# Antibody Fv designs against a Rhodobacterales heat shock protein

The target is a heat shock protein from Rhodobacterales: MSDSPAQIRLDKWLWHARFFKTRTLSAKTVSGGHVRVNGTKVGKPAHKVGVGDTLTFAQGRDIRVVRVVAPGERRGPAPEAQQLYDDLTPIKDSVPRSPRYEGKGRPDKKERRQIQLFKSGPLE

We start from this Fv, with its heavy chain (HC) and light chain (LC) each numbered sequentially: VH: EVQLQQSGPELVKPGASVKMSCKASGYTRTNYLIHWVKQKPGQGLEWIGYIVTGYGYSKYNEKFKGKATLTSDKSSSTAYMELSSLTSEDSAVYYCARESKEYYWGQGTLVTVSA VL: DIVMTQSPATLSVTPGDRVSLSCRASQSIYLLVHWYRQKSHESPRLLIKYAYDLESGIPSRFSGSGSGSDFTLSINSVEPEDVGVYYCQNVGPSTWTFGSGTKLEIK

Co-folded model of the target and the binder:
Amino acid sequence: MSDSPAQIRLDKWLWHARFFKTRTLSAKTVSGGHVRVNGTKVGKPAHKVGVGDTLTFAQGRDIRVVRVVAPGERRGPAPEAQQLYDDLTPIKDSVPRSPRYEGKGRPDKKERRQIQLFKSGPLE
Amino acid sequence: EVQLQQSGPELVKPGASVKMSCKASGYTRTNYLIHWVKQKPGQGLEWIGYIVTGYGYSKYNEKFKGKATLTSDKSSSTAYMELSSLTSEDSAVYYCARESKEYYWGQGTLVTVSA
Amino acid sequence: DIVMTQSPATLSVTPGDRVSLSCRASQSIYLLVHWYRQKSHESPRLLIKYAYDLESGIPSRFSGSGSGSDFTLSINSVEPEDVGVYYCQNVGPSTWTFGSGTKLEIK
């Protein structure tokens, strides 16, 4: 393979990969400051990303970490979308539900730290 | 469970080339990153580059451009690194590593460059 | 490139001590740091992902902290099997960089 990998808009890629149901929601997530590219907050939905970039973003209550491995041609079915990235999000096995009850309704210590660090990151 | 099995040790002469392999098993994805890392005896870890195996794209640490060449064979789930124009400075253990949510390192390939 | 600076270079301790190993990135990398331990003649073993996430099978005496550019690996009660070289790694941008390592020794 001699060609450099294509770059793609961040909002479009997130939509191709099926992290958000619509382009509009994807764009709002980016413009709302909820996405980092290689650790740096990005506010422009049109920001270009490509193979090798690490994306960190909020999806509902979860923080996702993914490595872009292909730009994608379209928003395809889920198995196709999953081939566009490596999911680097840690598998967080909390203790079984019964043991965790004593912390019910609160994020555990690790979740609180991740949420705090994501929200308080420097403007860049 | 994913494992990375690297090829065995190599004893080579200065000026020659060597090609080593890193075979992934227990995994069926076609697009994934394999990183390569150099470690000289008693020294730290030095990133060489990565290859996206299914996509074929490679990226190199500038220091290793012209020294290392990364390729892959999708059908056998094997990544390769070739080192050219070997000198004693290339004597090291070379690791491959799989970047995924379950990080894996190969066992390393020892390359010894000796006259 | 982002330079990862580890300190101290060598740390000599008594079993049971609490120790902290420092890693500083030359620019902010958010939480995108991993920590490894490498024992003599072995491959590096991942201990902590993304500054905080303890890898499966790693004892709970290990923990990570920090964000942005300053990161710490802590061992709350050092055991003899913890001897080795500890590396931090920047995994943010498409390139990886490693710190020079901290050697942990038992007195």
């Amino acid at each position: 393979m001699s060609d450099s990998p294509a770059q793609i808009r961040l909002d479009k890629w997130l939509w191709h990969a099926r992290f958000f149901k619509t382009r509009t929601l994807s764009a709002k997530t980016v413009s709302g400051g909820h996405v980092r590219v290689n650790g740096t907050k990005v506010g422009k939905p049109a920001h270009k990303v490509g193979v090798g970039d690490t994306l960190t973003f909020a999806q509902g209550r979860d923080i996702r970490v993914v490595r872009v491995v292909a730009p994608g041609e379209r928003r395809g079915p889920a198995p196709e979308a999953q081939q566009l990235y490596d999911d680097l999000t840690p598998i967080k096995d909390s203790v079984p539900r019964s043991p965790r009850y004593e912390g019910k309704g609160r994020p555990d210590k690790k979740e609180r730290r991740q949420i705090q660090l994501f929200k308080s990151g420097p403007l860049e | 469970e994913v494992q990375l099995q690297q090829s065995g040790p190599e004893l080579v002469k200065p000026g020659a080339s060597v090609k080593m392999s890193c075979k992934a098993s227990g995994y069926t994805r076609t697009n994934y990153l394999i990183h390569w890392v150099k470690q000289k005896p008693g020294q730290g870890l030095e990133w060489i580059g990565y290859i996206v195996t299914g996509y074929g794209y490679s990226k190199y640490n500038e220091k290793f451009k012209g020294k290392a060449t990364l390729t892959s064979d999708k059908s056998s789930s094997t990544a390769y690194m070739e080192l050219s124009s070997l000198t004693s400075e290339d004597s090291a253990v070379y690791y491959c590593a799989r970047e995924s949510k379950e990080y894996y390192w190969g066992q390393g390939t020892l390359v010894t460059v000796s006259a | 490139d982002i330079v990862m600076t580890q300190s101290p270079a060598t740390l000599s301790v008594t079993p049971g001590d609490r120790v902290s190993l420092s890693c500083r990135a030359s620019q902010s990398i958010y939480l995108l740091v991993h920590w490894y331990r490498q024992k003599s003649h072995e491959s590096p073993r991942l201990l902590i992902k993304y500054a905080y996430d303890l890898e499966s099978g790693i004892p709970s005496r290990f923990s990570g902290s920090g964000s942005g550019s300053d990161f710490t690996l802590s061992i709350n009660s050092v055991e003899p099997e913890d001897v080795g070289v500890y590396y931090c790694q920047n995994v943010g941008p498409s390139t990886w960089t490693f710190g020079s390592g901290t050697k942990l020794e038992i007195k």

Every structure and binding outcome here is a computer prediction, and none has been measured.

1. The first design combines HC N31D with LC Y30F, and is predicted to bind far worse than the starting sequence. HC N31 rests against target V69 and hydrogen-bonds to the backbone of target Q83. Aspartate loses both contacts and lies near target D86, which may repel it. LC F30 keeps the tyrosine's contacts with target R36, G39 and F118. The start remains the parent sequence.

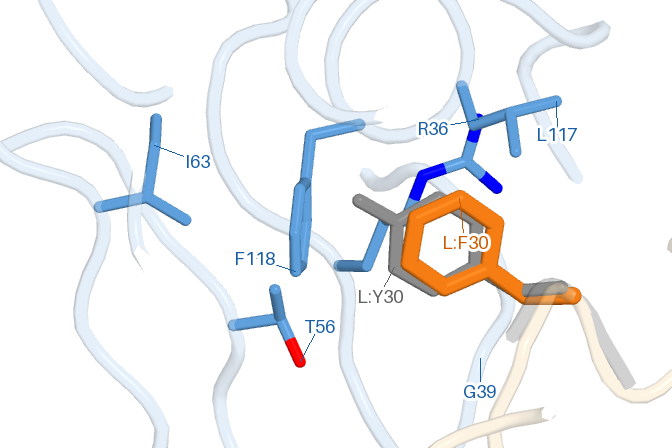
LC Y30F near target R36, G39 and F118, with the old side chain gray, the new one orange and target residues blue. Throughout, dashed lines are the polar contacts of just the one model drawn; the text counts only contacts that most of the models share.

2. With LC Y30F, D53I and P93S, the Fv is predicted to bind better. LC I53 gives up a salt bridge to target K110 but lies against target P90, S94, V95 and F118, a largely nonpolar patch that plausibly suits it. The LC S93 backbone hydrogen-bonds to target R67, and LC F30 still meets target R36. All three replacements enter the parent sequence, which points to HC N31D as the likelier problem in design 1.

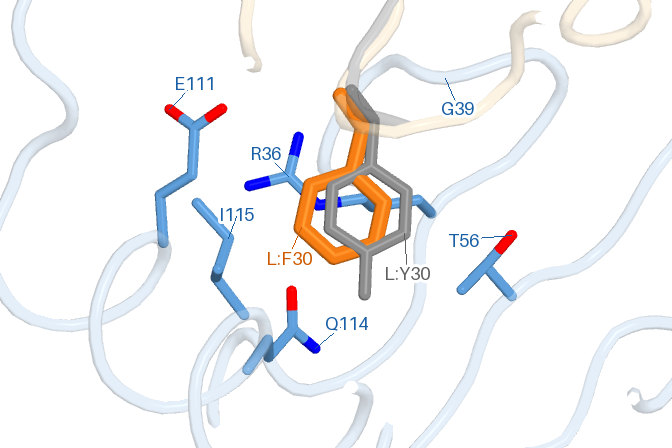
LC Y30F near target R36, T56, E111 and Q114, with the old binder laid onto the new pose.

3. Next come HC Y50T, LC L32Y and LC S93T, and predicted binding is worse. HC Y50 touches target G52 and hydrogen-bonds to the backbone of target V51, whereas the shorter threonine reaches neither. LC Y32 gains a hydrogen bond to target T56, and LC T93 adds contact with target N38, but these gains apparently fall short.

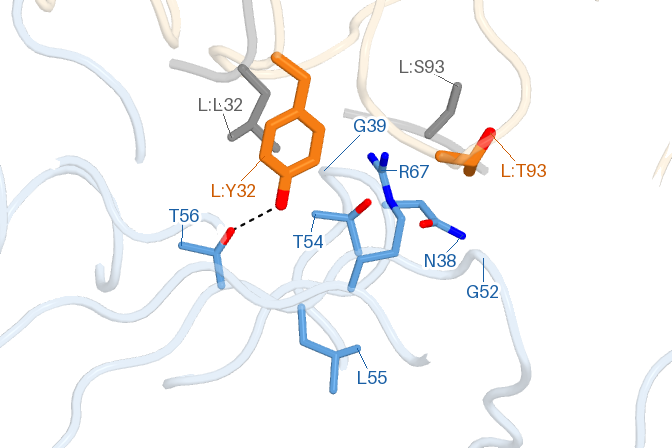
LC L32Y and S93T beside target N38, T54, T56 and R67.

4. The design with HC L33R and S58N is predicted to bind far worse. HC L33 sits against target R67 and V69. Arginine there forms a salt bridge to target D86, but also brings a positive charge close to target R67, a likely cost. HC position 58 has little contact before or after.

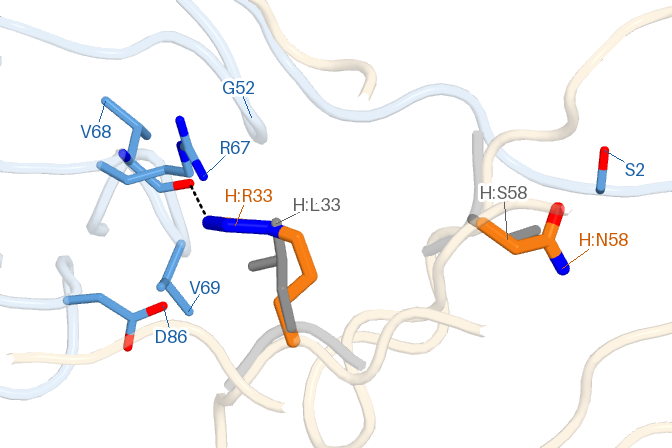
HC L33R and S58N with target S2, R67, V69 and D86.

5. Pairing HC R29D with HC K101Y also makes predicted binding far worse. HC R29 forms a salt bridge with target D86, and HC K101 forms one with target D87. Both disappear, although the tyrosine settles against target T89, P90 and I91. Removing positive charges while adding a negative one probably suits this acidic stretch poorly.

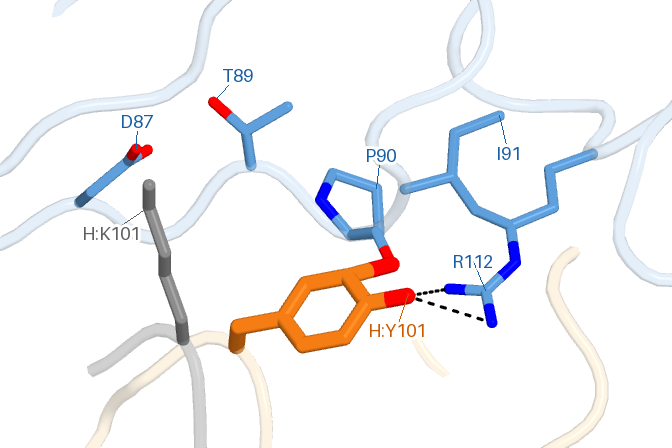
HC K101Y near target D87, T89, P90 and I91.

6. HC Y50H, HC E99K and LC Y52D give a design predicted to bind far worse. The charge reversal at HC 99 breaks a salt bridge to target R67, echoing the unfavorable charge in design 4. HC H50 only grazes target V51 and G52, and LC D52 loses the tyrosine's contacts with target P99 and K119. The pose also moves, so the blame is hard to divide.

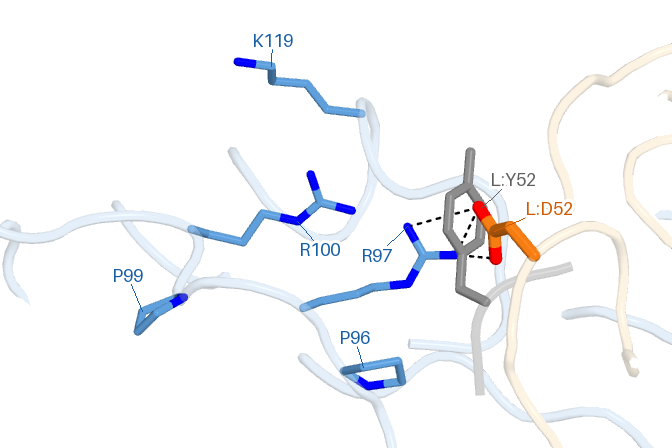
LC Y52D near target P99 and K119.

7. With HC Y55F, HC Y57N and LC L31D, modelled binding is far worse. In the parent sequence, HC Y57 lies against target P5 and V51, and LC L31 against target I115 and F118. Polar replacements may suit these nonpolar partners badly, but the variant cannot be placed reliably, so its contacts offer no explanation.

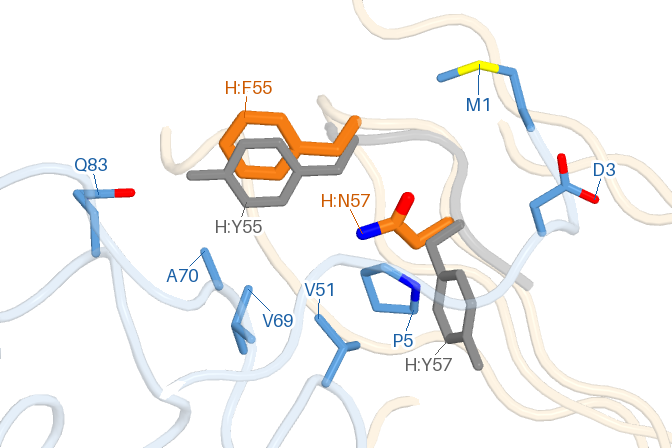
HC Y57N and Y55F near target P5, V51, V69 and A70, with the variant laid onto the parent's pose.

8. HC R29L plus LC G92E is predicted to bind worse. Leucine cannot keep the arginine's salt bridge to target D86 or its hydrogen bond to the target Y85 backbone. LC E92 loses the glycine's backbone hydrogen bond with target G39, and the binder shifts. Either replacement could be responsible.

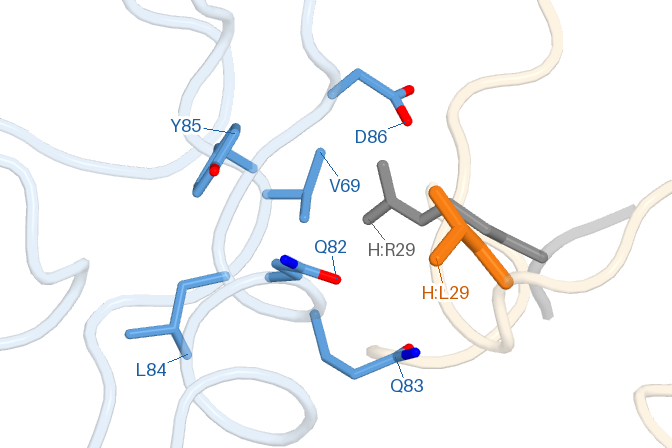
HC R29L beside target Q83, Y85 and D86.

9. Now take HC Y57K, HC S58D and LC F30L: the design is predicted to bind far worse. It removes the aromatic rings that meet target P5 and V51 on one side and target R36 and T56 on the other. That lost packing may matter, though no dependable complex emerges to show it.

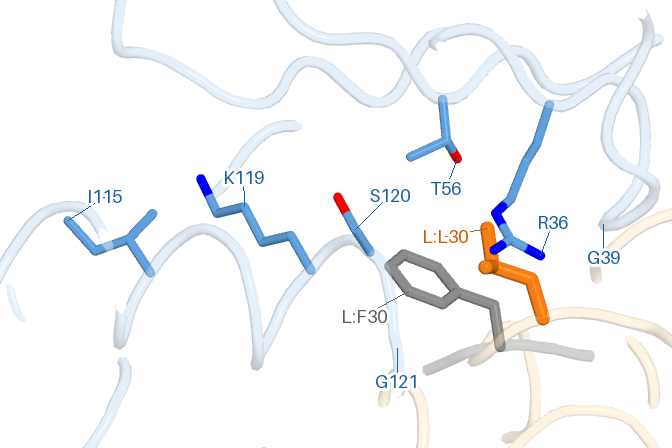
LC F30L with target R36, G39 and T56.

10. LC S93T and S94N leave predicted binding about the same. These positions hydrogen-bond to target R67 and N38 through their backbones, before and after, which may explain why the side chains can vary. The parent sequence is still design 2.

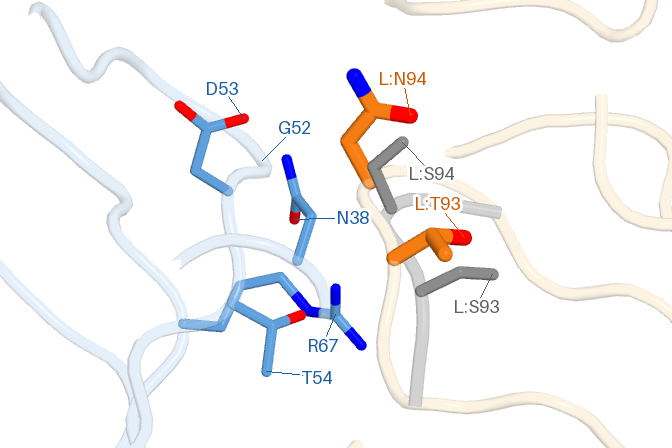
LC S93T and S94N near target N38, T54 and R67.

11. The design carrying HC Y32H, HC K101S and LC S94G is predicted to bind better. HC S101 trades the salt bridge with target D87 for a backbone-to-backbone hydrogen bond, and touches target I91. LC G94 pairs its backbone with that of target G52, while HC H32 makes little contact. Smaller side chains may let the backbones meet in the shifted pose. All three replacements are carried forward, so the lysine's salt bridge, also lost in design 5, appears dispensable.

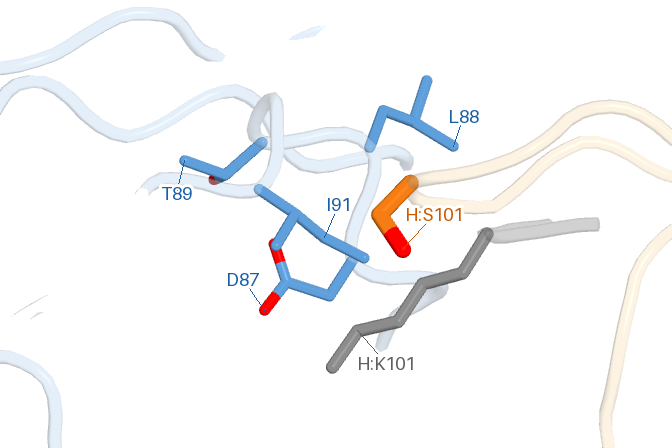
HC K101S beside target D87 and I91.

12. Adding HC G54R and LC V33F again gives better predicted binding. HC R54 reaches target Q83, where glycine had no lasting contact. LC position 33 stays off the target, so any effect is presumably indirect. The binder repositions, and HC H32 now meets target V69 and hydrogen-bonds to target Q83 and, through its backbone, D86. Both replacements join the parent sequence, their separate contributions unknown.

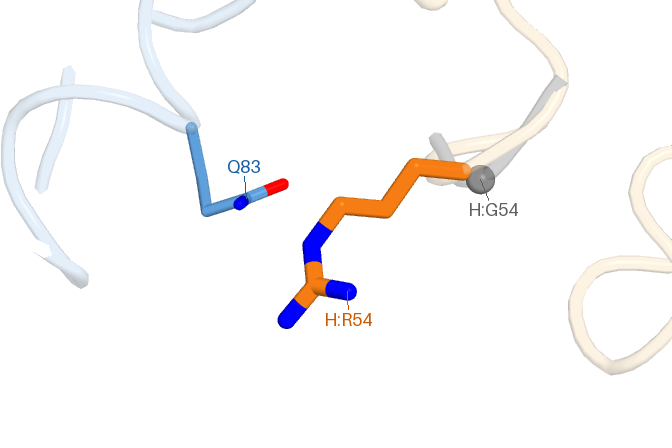
HC G54R beside target Q83.

13. With HC Y50F, LC Y52D and LC V91I, predicted binding is essentially unchanged. HC F50 covers target V51 and G52, suggesting that the ring matters more than the hydroxyl. LC I91 keeps the backbone hydrogen bond to target R67. LC D52 gives up contact with target L117 at no evident net cost. The parent sequence stays.

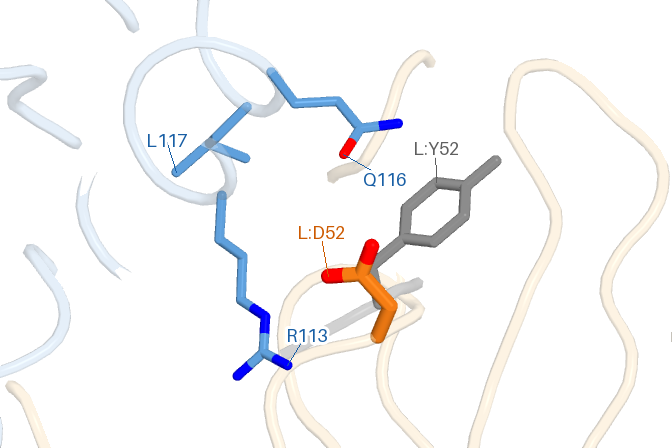
LC Y52D near target R113, Q116 and L117.

14. HC Y50L, Y55L and S100H yield a design predicted to bind worse. The leucines largely lose the tyrosines' packing against target V51, V69 and A70, along with HC Y55's hydrogen bond to the target Q83 backbone. HC H100 gains contacts with target D86 and D87, but the pose changes and HC H32 loses its hydrogen bonds. The losses seem to outweigh the gains.

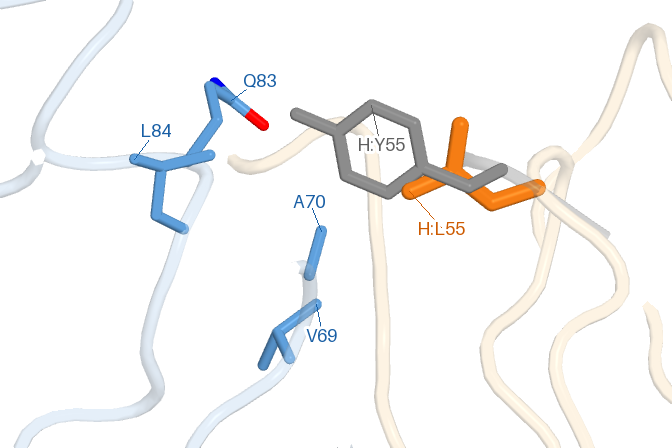
HC Y55L near target V69, A70 and Q83.

15. HC E102W with LC I53V is predicted to bind about as well as the parent sequence, and is not kept. Tryptophan touches target I91 just as glutamate does, so its bulk finds no new partner. The shorter valine only brushes target P90.

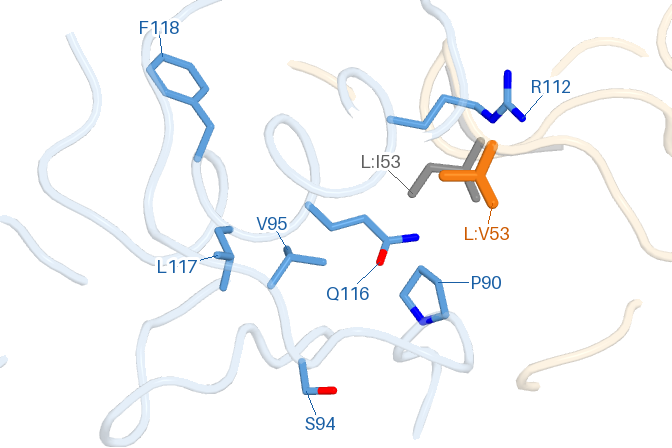
LC I53V with target P90, S94, V95 and F118.

Design 12 is the best overall, and is predicted to bind far better than the start, with a confidently modelled interface. It carries HC Y32H, G54R and K101S, and LC Y30F, V33F, D53I, P93S and S94G.

Its sequence is: VH: EVQLQQSGPELVKPGASVKMSCKASGYTRTNHLIHWVKQKPGQGLEWIGYIVTRYGYSKYNEKFKGKATLTSDKSSSTAYMELSSLTSEDSAVYYCARESSEYYWGQGTLVTVSA VL: DIVMTQSPATLSVTPGDRVSLSCRASQSIFLLFHWYRQKSHESPRLLIKYAYILESGIPSRFSGSGSGSDFTLSINSVEPEDVGVYYCQNVGSGTWTFGSGTKLEIK

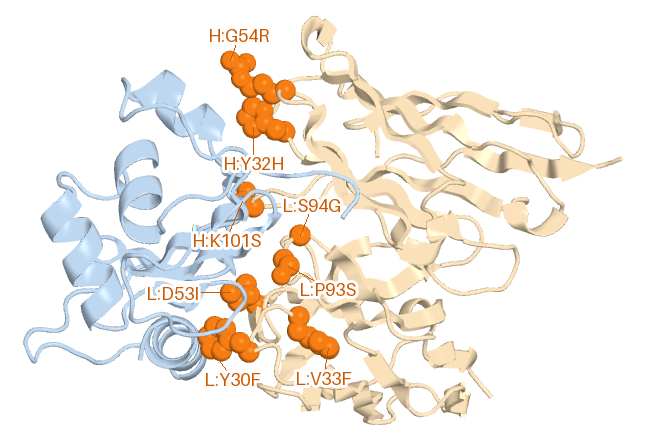
The final complex, with the target pale blue, the binder pale orange and side chains that differ from the start as orange spheres.

So what does this target want? Because the replacements come in groups, each preference is an inference. Around target R67, the predictions favor an acid at HC 99, a nonpolar side chain at HC 33 and backbone hydrogen bonding from LC 91. Over target V51, V69 and A70, they favor aromatic rings at HC 50, 55 and 57. Histidine at HC 32 and arginine at HC 54 fit near target Q83, an aromatic LC 30 against target R36, and tyrosine at LC 50 with a nonpolar LC 53 against target P90. Small residues at HC 101 and LC 94 go with better predicted binding.

The predictions disfavor positive charge beside target R67, acids at HC 29 or 31 near target D86, and loss of the rings at HC 50, 55 and 57 or LC 30. They also lean toward keeping HC R29, although it is not among the final complex's contacts.